# An antibody Fv against a Niastella helix-turn-helix protein

The binder covers a patch of helices and connecting loops on a helix-turn-helix domain protein from Niastella, a surface that mixes charged side chains with small hydrophobic ones. The binder is an antibody Fv with a heavy chain (HC) and a light chain (LC), each numbered sequentially rather than by an antibody convention.

Target sequence: MDSQKYTQLLEQFGKRFKQVRKEKGKTQLDIEVATGINNGDISRIENGKTNIEFITIAKLAEVLDVEMVELFHFETSISKKEKGSVQVNRTAKKKE

Starting binder: VH: QVQLVQSGAEVKKPGSSVKVSCKASGGRFSSRAISWVRQAPGQGLEWMGGILLIADRANYAQKFQGRVTITADESTSTAYMELSSLRSEDTAVYYCARLIRYTRGRDGIWGQGTMVTVSS VL: DIQMTQSPSTLSASVGDRVTITCRASRDIRNDLAWYQQKPGKAPKLLIYLASRLQSGVPSRFSGSGSGTEFTLTISSLQPDDFATYYCQQNFNFPGITFGGGTKVEIK

Predicted structure:
């Protein structure tokens, strides 16, 4: 119940993580082998079914060999249609 | 610039164990993987295993499974490789390395190597 | 396990020659390949990462190319300092890492 107001955020993160994982050619099992995070928990993360600890996000970024900011490159669920929004460039800030 | 400094050369008897240390300085240690690679005289490079520091999870090449233990102490920025049940075939230079897995071009750093000689 | 097959195992070349070393992966590794140079008694030194990116401080005569299963290291004009053994390394199957068997370049 209390997590329903954050469901969109968790789903957006899950979709972005899955996108990056696929771009890197990694399976959920590859991530389990490397990190010890259960394959089922990785699936729940990708589907926005769980609140993610910050350290878990750091582990995922390390396994995928990306900066953590890459896992947050997603638009809000407010509306693509209404805003035509451009993703905020957080990568340049962190790479400095 | 990160430097990896390894412990000194060792001479060991067959059946004993050796533990080699690898200290990182001048950079981040805890967010990277540290690998152990050995090279027997006149031979190529052989990956033994590594530790993903943020997950505190070691993984080993099948050839060494059961004989090698890789650990790290983040408070001292030191990784360790222990190889047990030594044989003469284990005579080699042992390297620690941050092998490329990469986003910023700061990996590919090797320790100076530690000669381990196994003889009677 | 991903096997890395490196060829040739040894080559002889003259100063000024163009040298090409080949590395083949047993399966698609994208561009997760590095090239190292090793001189006798020394630790390996990184030359190329992500198949084609030149490491800082490495002479521009070194270049890398390829993706998928076929990769090459090229030295455009061999210098006396390039006498060494070269290794490719895949990083795709983390935590499993594999090296090629090496290519010894002899200057003549």
């Amino acid at each position: 119940m209390d997590s329903q107001k954050y469901t969109q955020l968790l789903e957006q993160f899950g979709k972005r993580f899955k996108q990056v994982r696929k771009e890197k050619g990694k399976t959920q099992l590859d991530i389990e082998v490397a990190t010890g995070i259960n394959n089922g928990d990785i699936s729940r993360i990708e589907n926005g079914k769980t609140n993610i600890e910050f350290i878990t996000i750091a582990k995922l970024a390390e396994v995928l060999d990306v900066e953590m900011v890459e896992l947050f490159h997603f638009e809000t669920s407010i509306s693509k249609k209404e805003k035509g929004s451009v993703q905020v460039n957080r990568t340049a800030k962190k790479k400095e | 610039q990160v430097q990896l400094v390894q412990s000194g050369a060792e001479v060991k008897k067959p059946g004993s164990s050796v533990k080699v240390s690898c200290k990182a300085s001048g950079g981040r240690f805890s967010s990277r993987a540290i690998s152990w690679v050995r090279q027997a005289p006149g031979q190529g490079l052989e990956w033994m295993g590594g530790i993903l520091l943020i997950a505190d999870r070691a993984n080993y090449a099948q050839k060494f499974q059961g004989r090698v233990t890789i650990t790290a102490d983040e408070s001292t920025s030191t990784a360790y490789m222990e190889l047990s049940s030594l044989r003469s075939e284990d005579t080699a230079v042992y390297y620690c390395a941050r092998l490329i897995r990469y986003t910023r071009g700061r990996d590919g750093i090797w320790g100076q190597g530690t000669m381990v000689t196994v003889s009677s | 396990d991903i096997q890395m097959t490196q060829s040739p195992s040894t080559l002889s070349a003259s100063v000024g020659d163009r040298v090409t070393i080949t590395c083949r992966a047993s399966r698609d590794i994208r561009n997760d390949l590095a090239w190292y140079q090793q001189k006798p008694g020394k630790a390996p030194k990184l030359l190329i990462y992500l198949a084609s990116r030149l490491q800082s401080g490495v002479p521009s005569r070194f270049s890398g190319s390829g993706s998928g299963t076929e990769f090459t290291l090229t030295i455009s004009s061999l210098q006396p300092d390039d006498f060494a053994t070269y290794y490719c390394q895949q990083n795709f199957n983390f935590p499993g890492i594999t090296f090629g068997g090496g290519t010894k370049v002899e200057i003549k």

Three stretches of the target form the patch. Lys22 to Lys26 runs from a helix into a loop, as does Glu32 to Gly36. The third includes helical Ala58, Lys59, Glu62 and Val63, followed by the loop of Asp65, Val66 and Glu67.

All structures and binding outcomes here are computational estimates, and none has been measured. Each mutant is built on the running best and compared with it.

## Heavy-chain loops at Glu62 and Asp65

We begin with HC p.Ser31Arg in CDR-H1, where serine only grazes target Glu62. Taken alone, this mutant is predicted to bind less tightly than the starting design. It has no reliable pose, so its contacts are unknown. A nearby acid is apparently not enough to make a long, basic side chain useful, and serine stays.

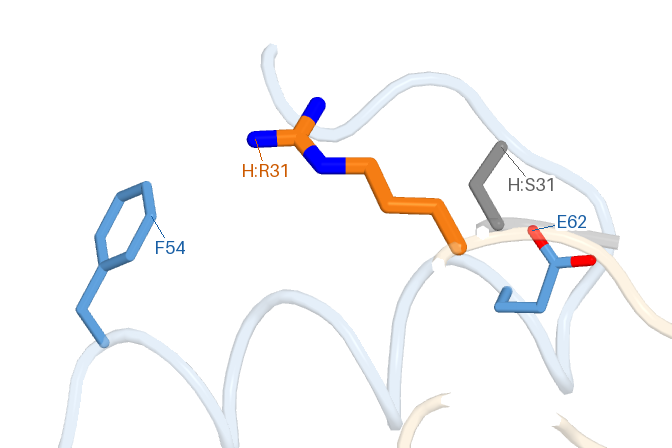
HC p.Ser31Arg near target Phe54 and Glu62, with the old side chain gray, the new one orange and target residues blue. Here and below, any dashes link polar atoms that lie close in one sampled model; the description keeps to bonds found in a majority of the models.

HC p.Tyr102Asn changes a CDR-H3 residue that makes a backbone hydrogen bond to target Asp65. With this replacement, the binder is expected to bind more readily, and it becomes the running best. Asparagine itself only brushes Asp65, but HC Arg32 gains a salt bridge to target Glu67, and HC Leu52 trades target Thr35 for Ala34 and Val63. A small polar residue in place of the ring may let the neighboring loops settle better.

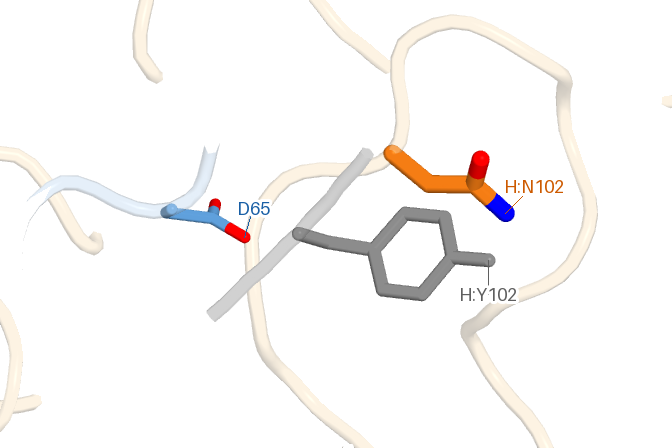
HC p.Tyr102Asn beside target Asp65.

## The light chain along Lys22 to Lys26

LC p.Phe92Tyr adds a hydroxyl to a CDR-L3 ring that rests against target Lys24 and Gly25. The replacement renders the modelled binder less sticky, and phenylalanine is kept. No dependable pose emerges, though one possibility is that the hydroxyl finds neither room nor a partner.

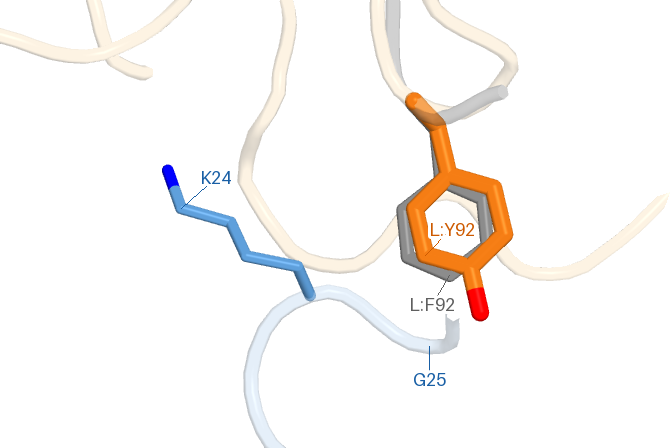
LC p.Phe92Tyr beside target Lys24 and Gly25.

In CDR-L1, LC p.Arg30Tyr replaces an arginine that hydrogen-bonds to the backbone of target Glu23. After this change, the binder shows a large predicted loss in affinity, so arginine remains. The mutant cannot be placed with confidence. Glu23 lies near a helix's C-terminal end, where exposed carbonyls often welcome a flexible, positive side chain, and tyrosine may be a poor substitute.

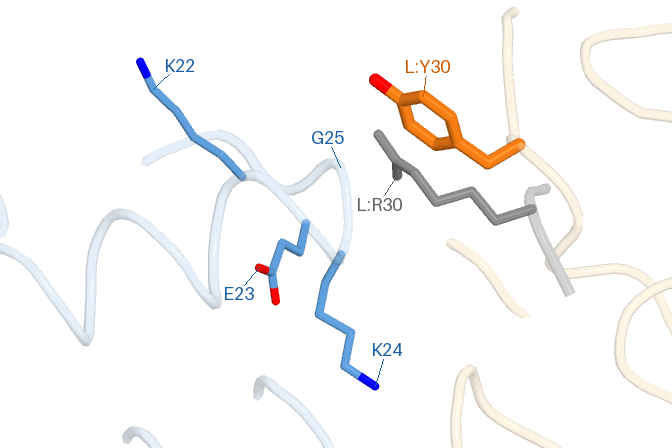
LC p.Arg30Tyr with target Lys22, Glu23, Lys24 and Gly25.

LC p.Phe92Thr puts a small, branched residue in place of the ring lying on target Lys24 and Gly25. On its own, this mutant is computed to bind far less tightly and is dropped. Its pose is also uncertain. Together, the tyrosine and threonine results suggest that this spot wants a broad, nonpolar face.

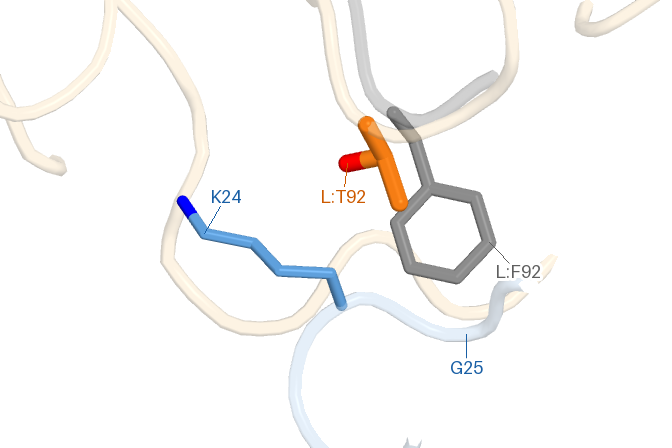
LC p.Phe92Thr beside target Lys24 and Gly25.

LC p.Arg30Ser shortens the side chain that reaches the backbone of target Glu23. Carrying it, the binder is predicted to bind less readily, though the loss is smaller than with tyrosine. Serine makes no lasting contact, probably because it lacks both reach and charge. Arginine stays.

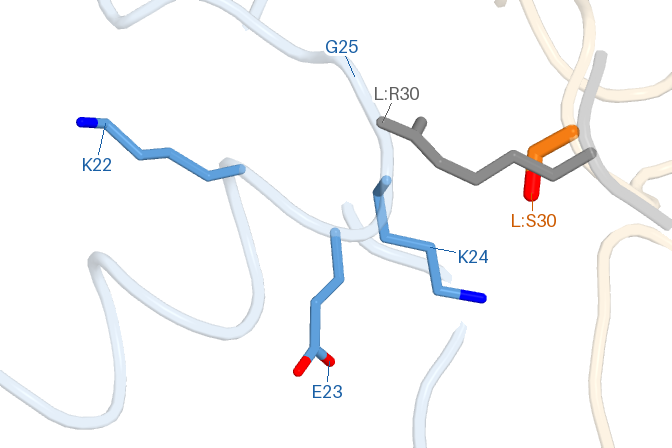
LC p.Arg30Ser with target Lys22, Glu23, Lys24 and Gly25.

## Around Ala34 and Val63

LC p.Phe94Tyr alters a CDR-L3 residue that packs against target Val63 and makes a backbone hydrogen bond to target Lys26. The replacement makes the binder less sticky in the prediction and is not kept. Tyrosine only skims Lys26 and Ala34, while the salt bridge to target Glu67 passes from HC Arg32 to HC Arg104. The hydroxyl may pull the ring away from its hydrophobic partner.

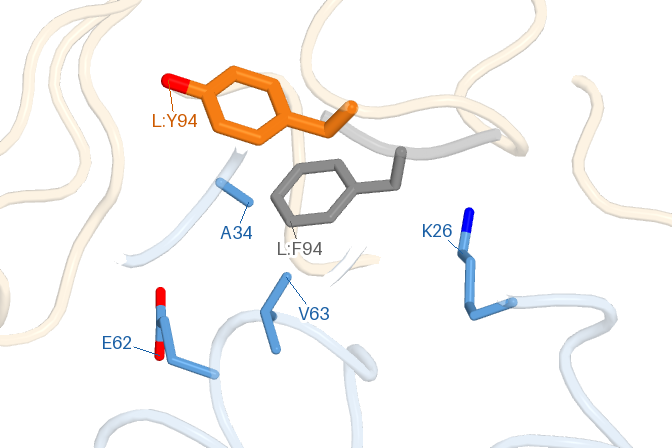
LC p.Phe94Tyr among target Lys26, Ala34, Glu62 and Val63.

One mutant combines HC p.Arg57Lys and LC p.Asn93Thr. The CDR-H2 arginine hydrogen-bonds to the backbone of target Val33 and lies over Ala34, Thr35 and Gly36, while the CDR-L3 asparagine lightly touches target Lys26. After both replacements, computed affinity is about level with the running best, and neither is carried forward. The new residues reproduce the old contacts, and HC Asn59 adds packing on target Ala34. Both changes look conservative, although their separate effects are unknown.

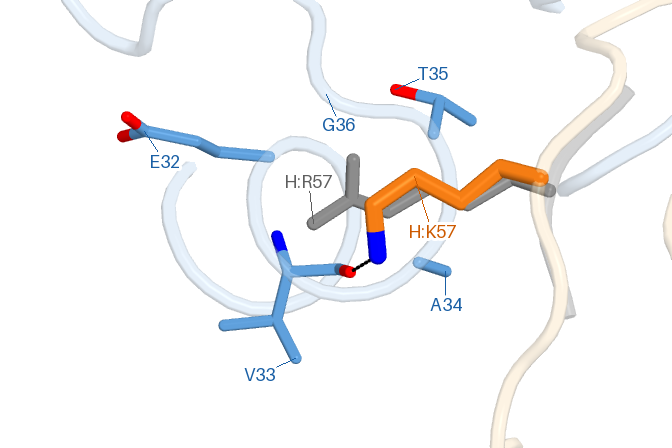
HC p.Arg57Lys beside target Glu32 to Gly36.

## CDR-H3 and CDR-H2 across Glu62 to Glu67

HC p.Arg101Gly removes a CDR-H3 side chain that sits close to the like charge of target Lys24, at a residue that makes a backbone hydrogen bond to target Asp65. Taken alone, the mutant is expected to bind more tightly, and it becomes the running best. Glycine has no stable contact, but HC Arg106 gains a salt bridge to target Glu67. Relief of repulsion, perhaps with added loop flexibility, seems to outweigh the lost hydrogen bond.

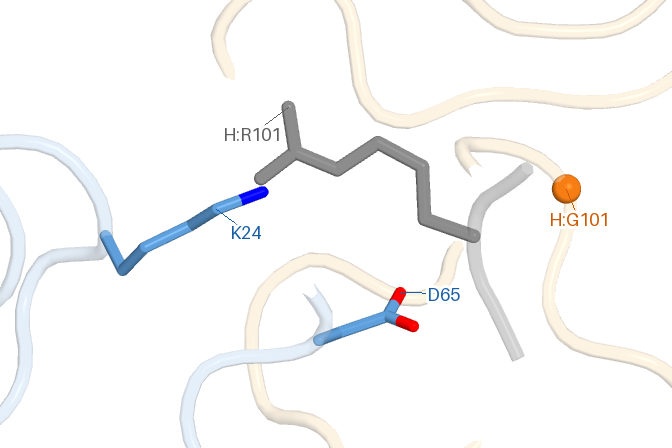
HC p.Arg101Gly with target Lys24 and Asp65.

HC p.Leu52Lys brings a charge to a CDR-H2 position nestled against target Ala34, Glu62 and Val63. With it, the binder is predicted to bind far less readily, so leucine is retained. There is no trustworthy pose to inspect. Burying a charge beside alanine and valine probably costs more than any pairing with Glu62 could repay.

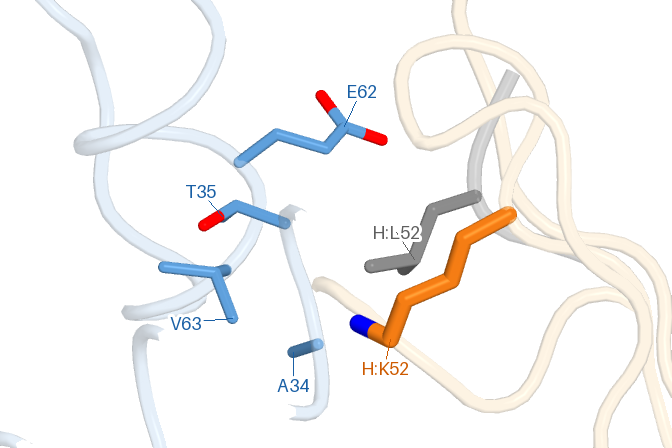
HC p.Leu52Lys among target Ala34, Thr35, Glu62 and Val63.

HC p.Asn102Val replaces the asparagine that now packs against target Asp65. This renders the modelled binder less sticky, and asparagine stays. Valine makes only glancing contact with Asp65. Since asparagine fares better than both tyrosine and valine, modest size and polarity may both matter beside this carboxylate.

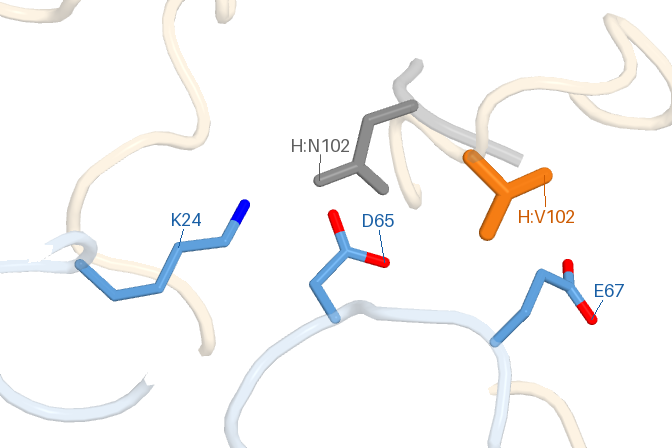
HC p.Asn102Val with target Lys24, Asp65 and Glu67.

HC p.Ile100Lys changes another CDR-H3 residue that packs on target Asp65. After the replacement, the binder shows a predicted gain in affinity and becomes the running best. The lysine has no persistent target contact, so a direct salt bridge does not explain the gain. Instead, HC Thr103 now packs on target Asp65 and Val66, and HC Arg104 makes a backbone hydrogen bond to Glu67, while HC Arg106 loses its bridge to Glu67. The loop probably reseats itself along this acidic stretch.

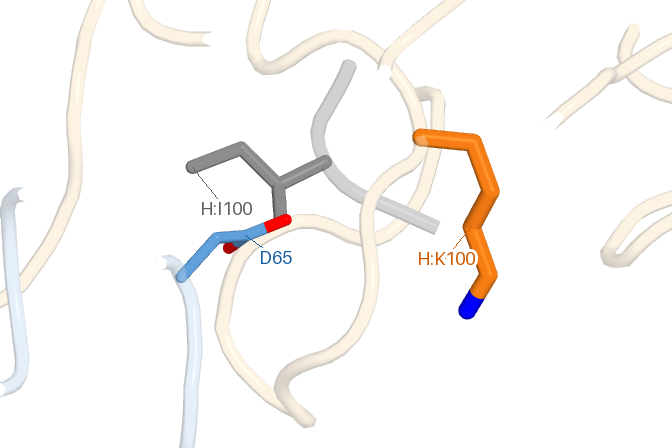
HC p.Ile100Lys near target Asp65.

## Light-chain margins and the CDR-H3 tip

LC p.Asn93Ser and LC p.Gly96Ser come together in CDR-L3, where the asparagine grazes target Lys26 and the glycine has no regular contact. This double mutant is computed to bind more tightly, and both replacements enter the running best. The serines touch the target no more than their predecessors do. However, HC Arg32 gains packing on target Glu62 and a hydrogen bond to the Val66 backbone, and HC Asn102 gains a hydrogen bond to Asp65. The effect looks indirect, and neither serine can be credited alone.

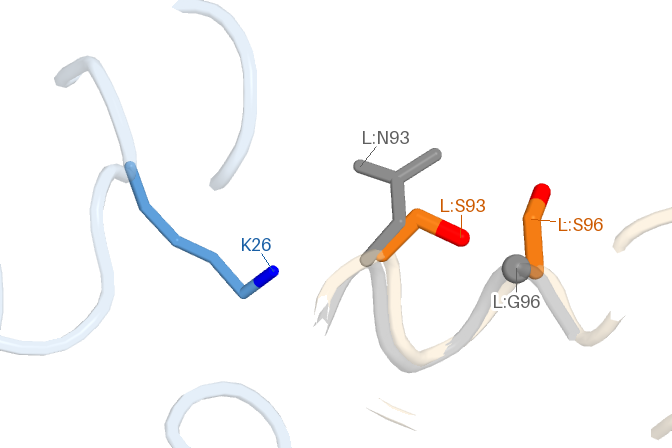
LC p.Asn93Ser and LC p.Gly96Ser, with target Lys26.

HC p.Arg104Glu reverses the charge of a CDR-H3 residue that makes a backbone hydrogen bond to target Glu67. With this replacement, the binder is expected to bind about as before, and arginine is kept. The hydrogen bond survives even though glutamate puts a like charge near Glu67, suggesting that this position works mainly through its main chain.

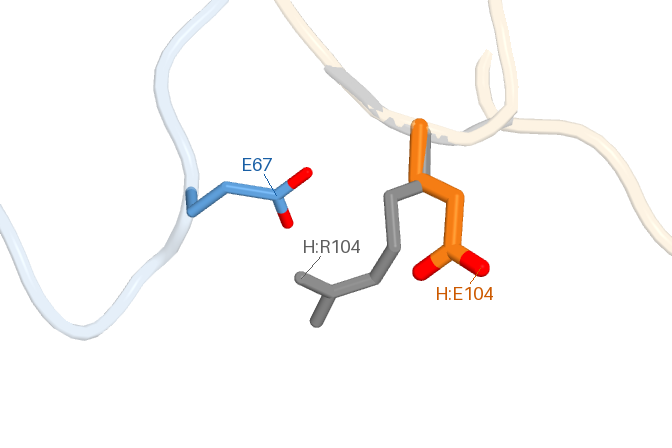
HC p.Arg104Glu beside target Glu67.

LC p.Arg30Lys changes the arginine that by now only brushes target Lys22 and Glu23. The modelled binder is about as sticky as before, and the replacement is not adopted. Lysine grazes Glu23, and LC Phe92 loses a backbone hydrogen bond to target Lys26. Unlike tyrosine and serine in an earlier background, lysine preserves length and positive charge, which may be what matters here.

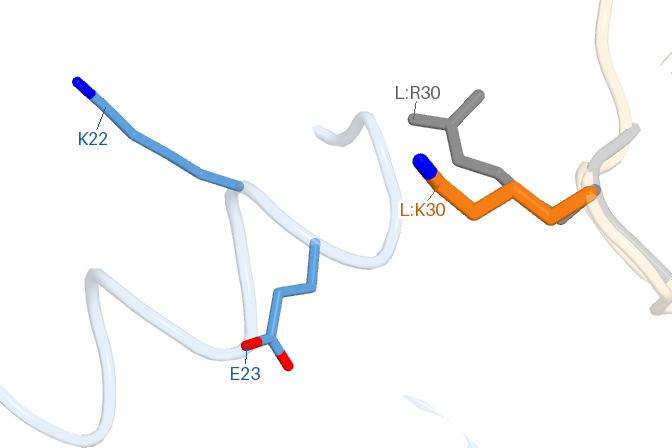
LC p.Arg30Lys near target Lys22 and Glu23.

HC p.Thr103Pro replaces a CDR-H3 threonine lying along target Asp65, Val66 and Glu67. After this change, predicted affinity falls, and threonine stays. Proline holds no consistent contact, HC Asn102 loses its backbone hydrogen bond to Asp65, and HC Arg32 loses its contacts with Glu62 and Val66. Proline's constrained backbone probably distorts the loop and unsettles its neighbors.

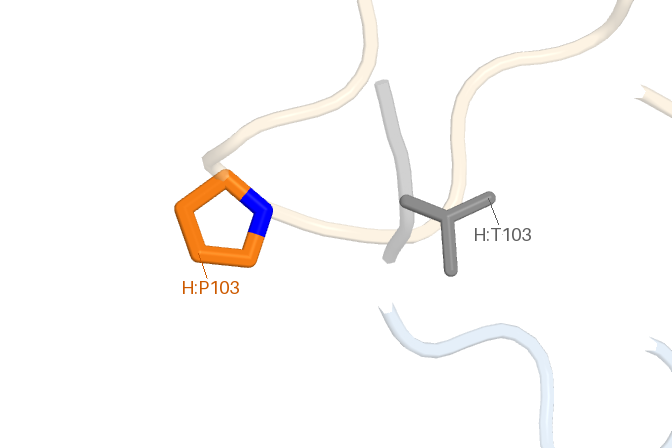
HC p.Thr103Pro, with the old binder laid onto the new pose and no target residue near enough to draw.

## The whole interface

The best design overall carries HC p.Ile100Lys, p.Arg101Gly and p.Tyr102Asn, with LC p.Asn93Ser and p.Gly96Ser. It is predicted to bind far better than the starting design, and its interface is modelled with confidence.

Final binder: VH: QVQLVQSGAEVKKPGSSVKVSCKASGGRFSSRAISWVRQAPGQGLEWMGGILLIADRANYAQKFQGRVTITADESTSTAYMELSSLRSEDTAVYYCARLKGNTRGRDGIWGQGTMVTVSS VL: DIQMTQSPSTLSASVGDRVTITCRASRDIRNDLAWYQQKPGKAPKLLIYLASRLQSGVPSRFSGSGSGTEFTLTISSLQPDDFATYYCQQNFSFPSITFGGGTKVEIK

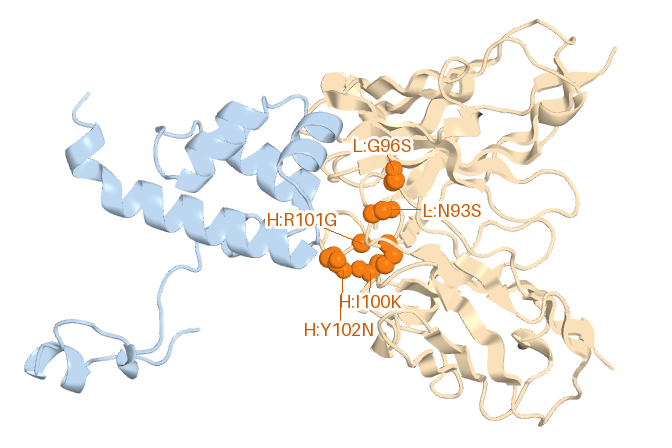
The whole final complex, with the target pale blue, the binder pale orange and the side chains that differ from the start as orange spheres.

The predictions favor nonpolar side chains at three anchors: HC Leu52 against target Ala34 and Val63, LC Phe94 against Val63, and LC Phe92 against Lys24. Around them, target Glu62 takes backbone hydrogen bonds from HC Leu53, Ile54 and Ala55, while HC Arg57 reaches the backbone of target Val33. LC position 30 appears to want a long, basic residue.

Along target Asp65 to Glu67, the models favor polar partners, with a small amide at HC 102, threonine at HC 103 and a backbone bond from HC 104. HC Arg106 forms a salt bridge to Asp65 and HC Arg32 one to Glu67, although neither arginine is varied. Glycine at HC 101, lysine at HC 100 and the serine pair at LC 93 and 96 seem to help by letting other residues fit.

The predictions argue against a charge at HC 52, arginine at HC 31 or beside target Lys24 at HC 101, and proline at HC 103. They also disfavor adding a hydroxyl to either light-chain phenylalanine anchor, or exchanging the ring at LC 92 for a small side chain.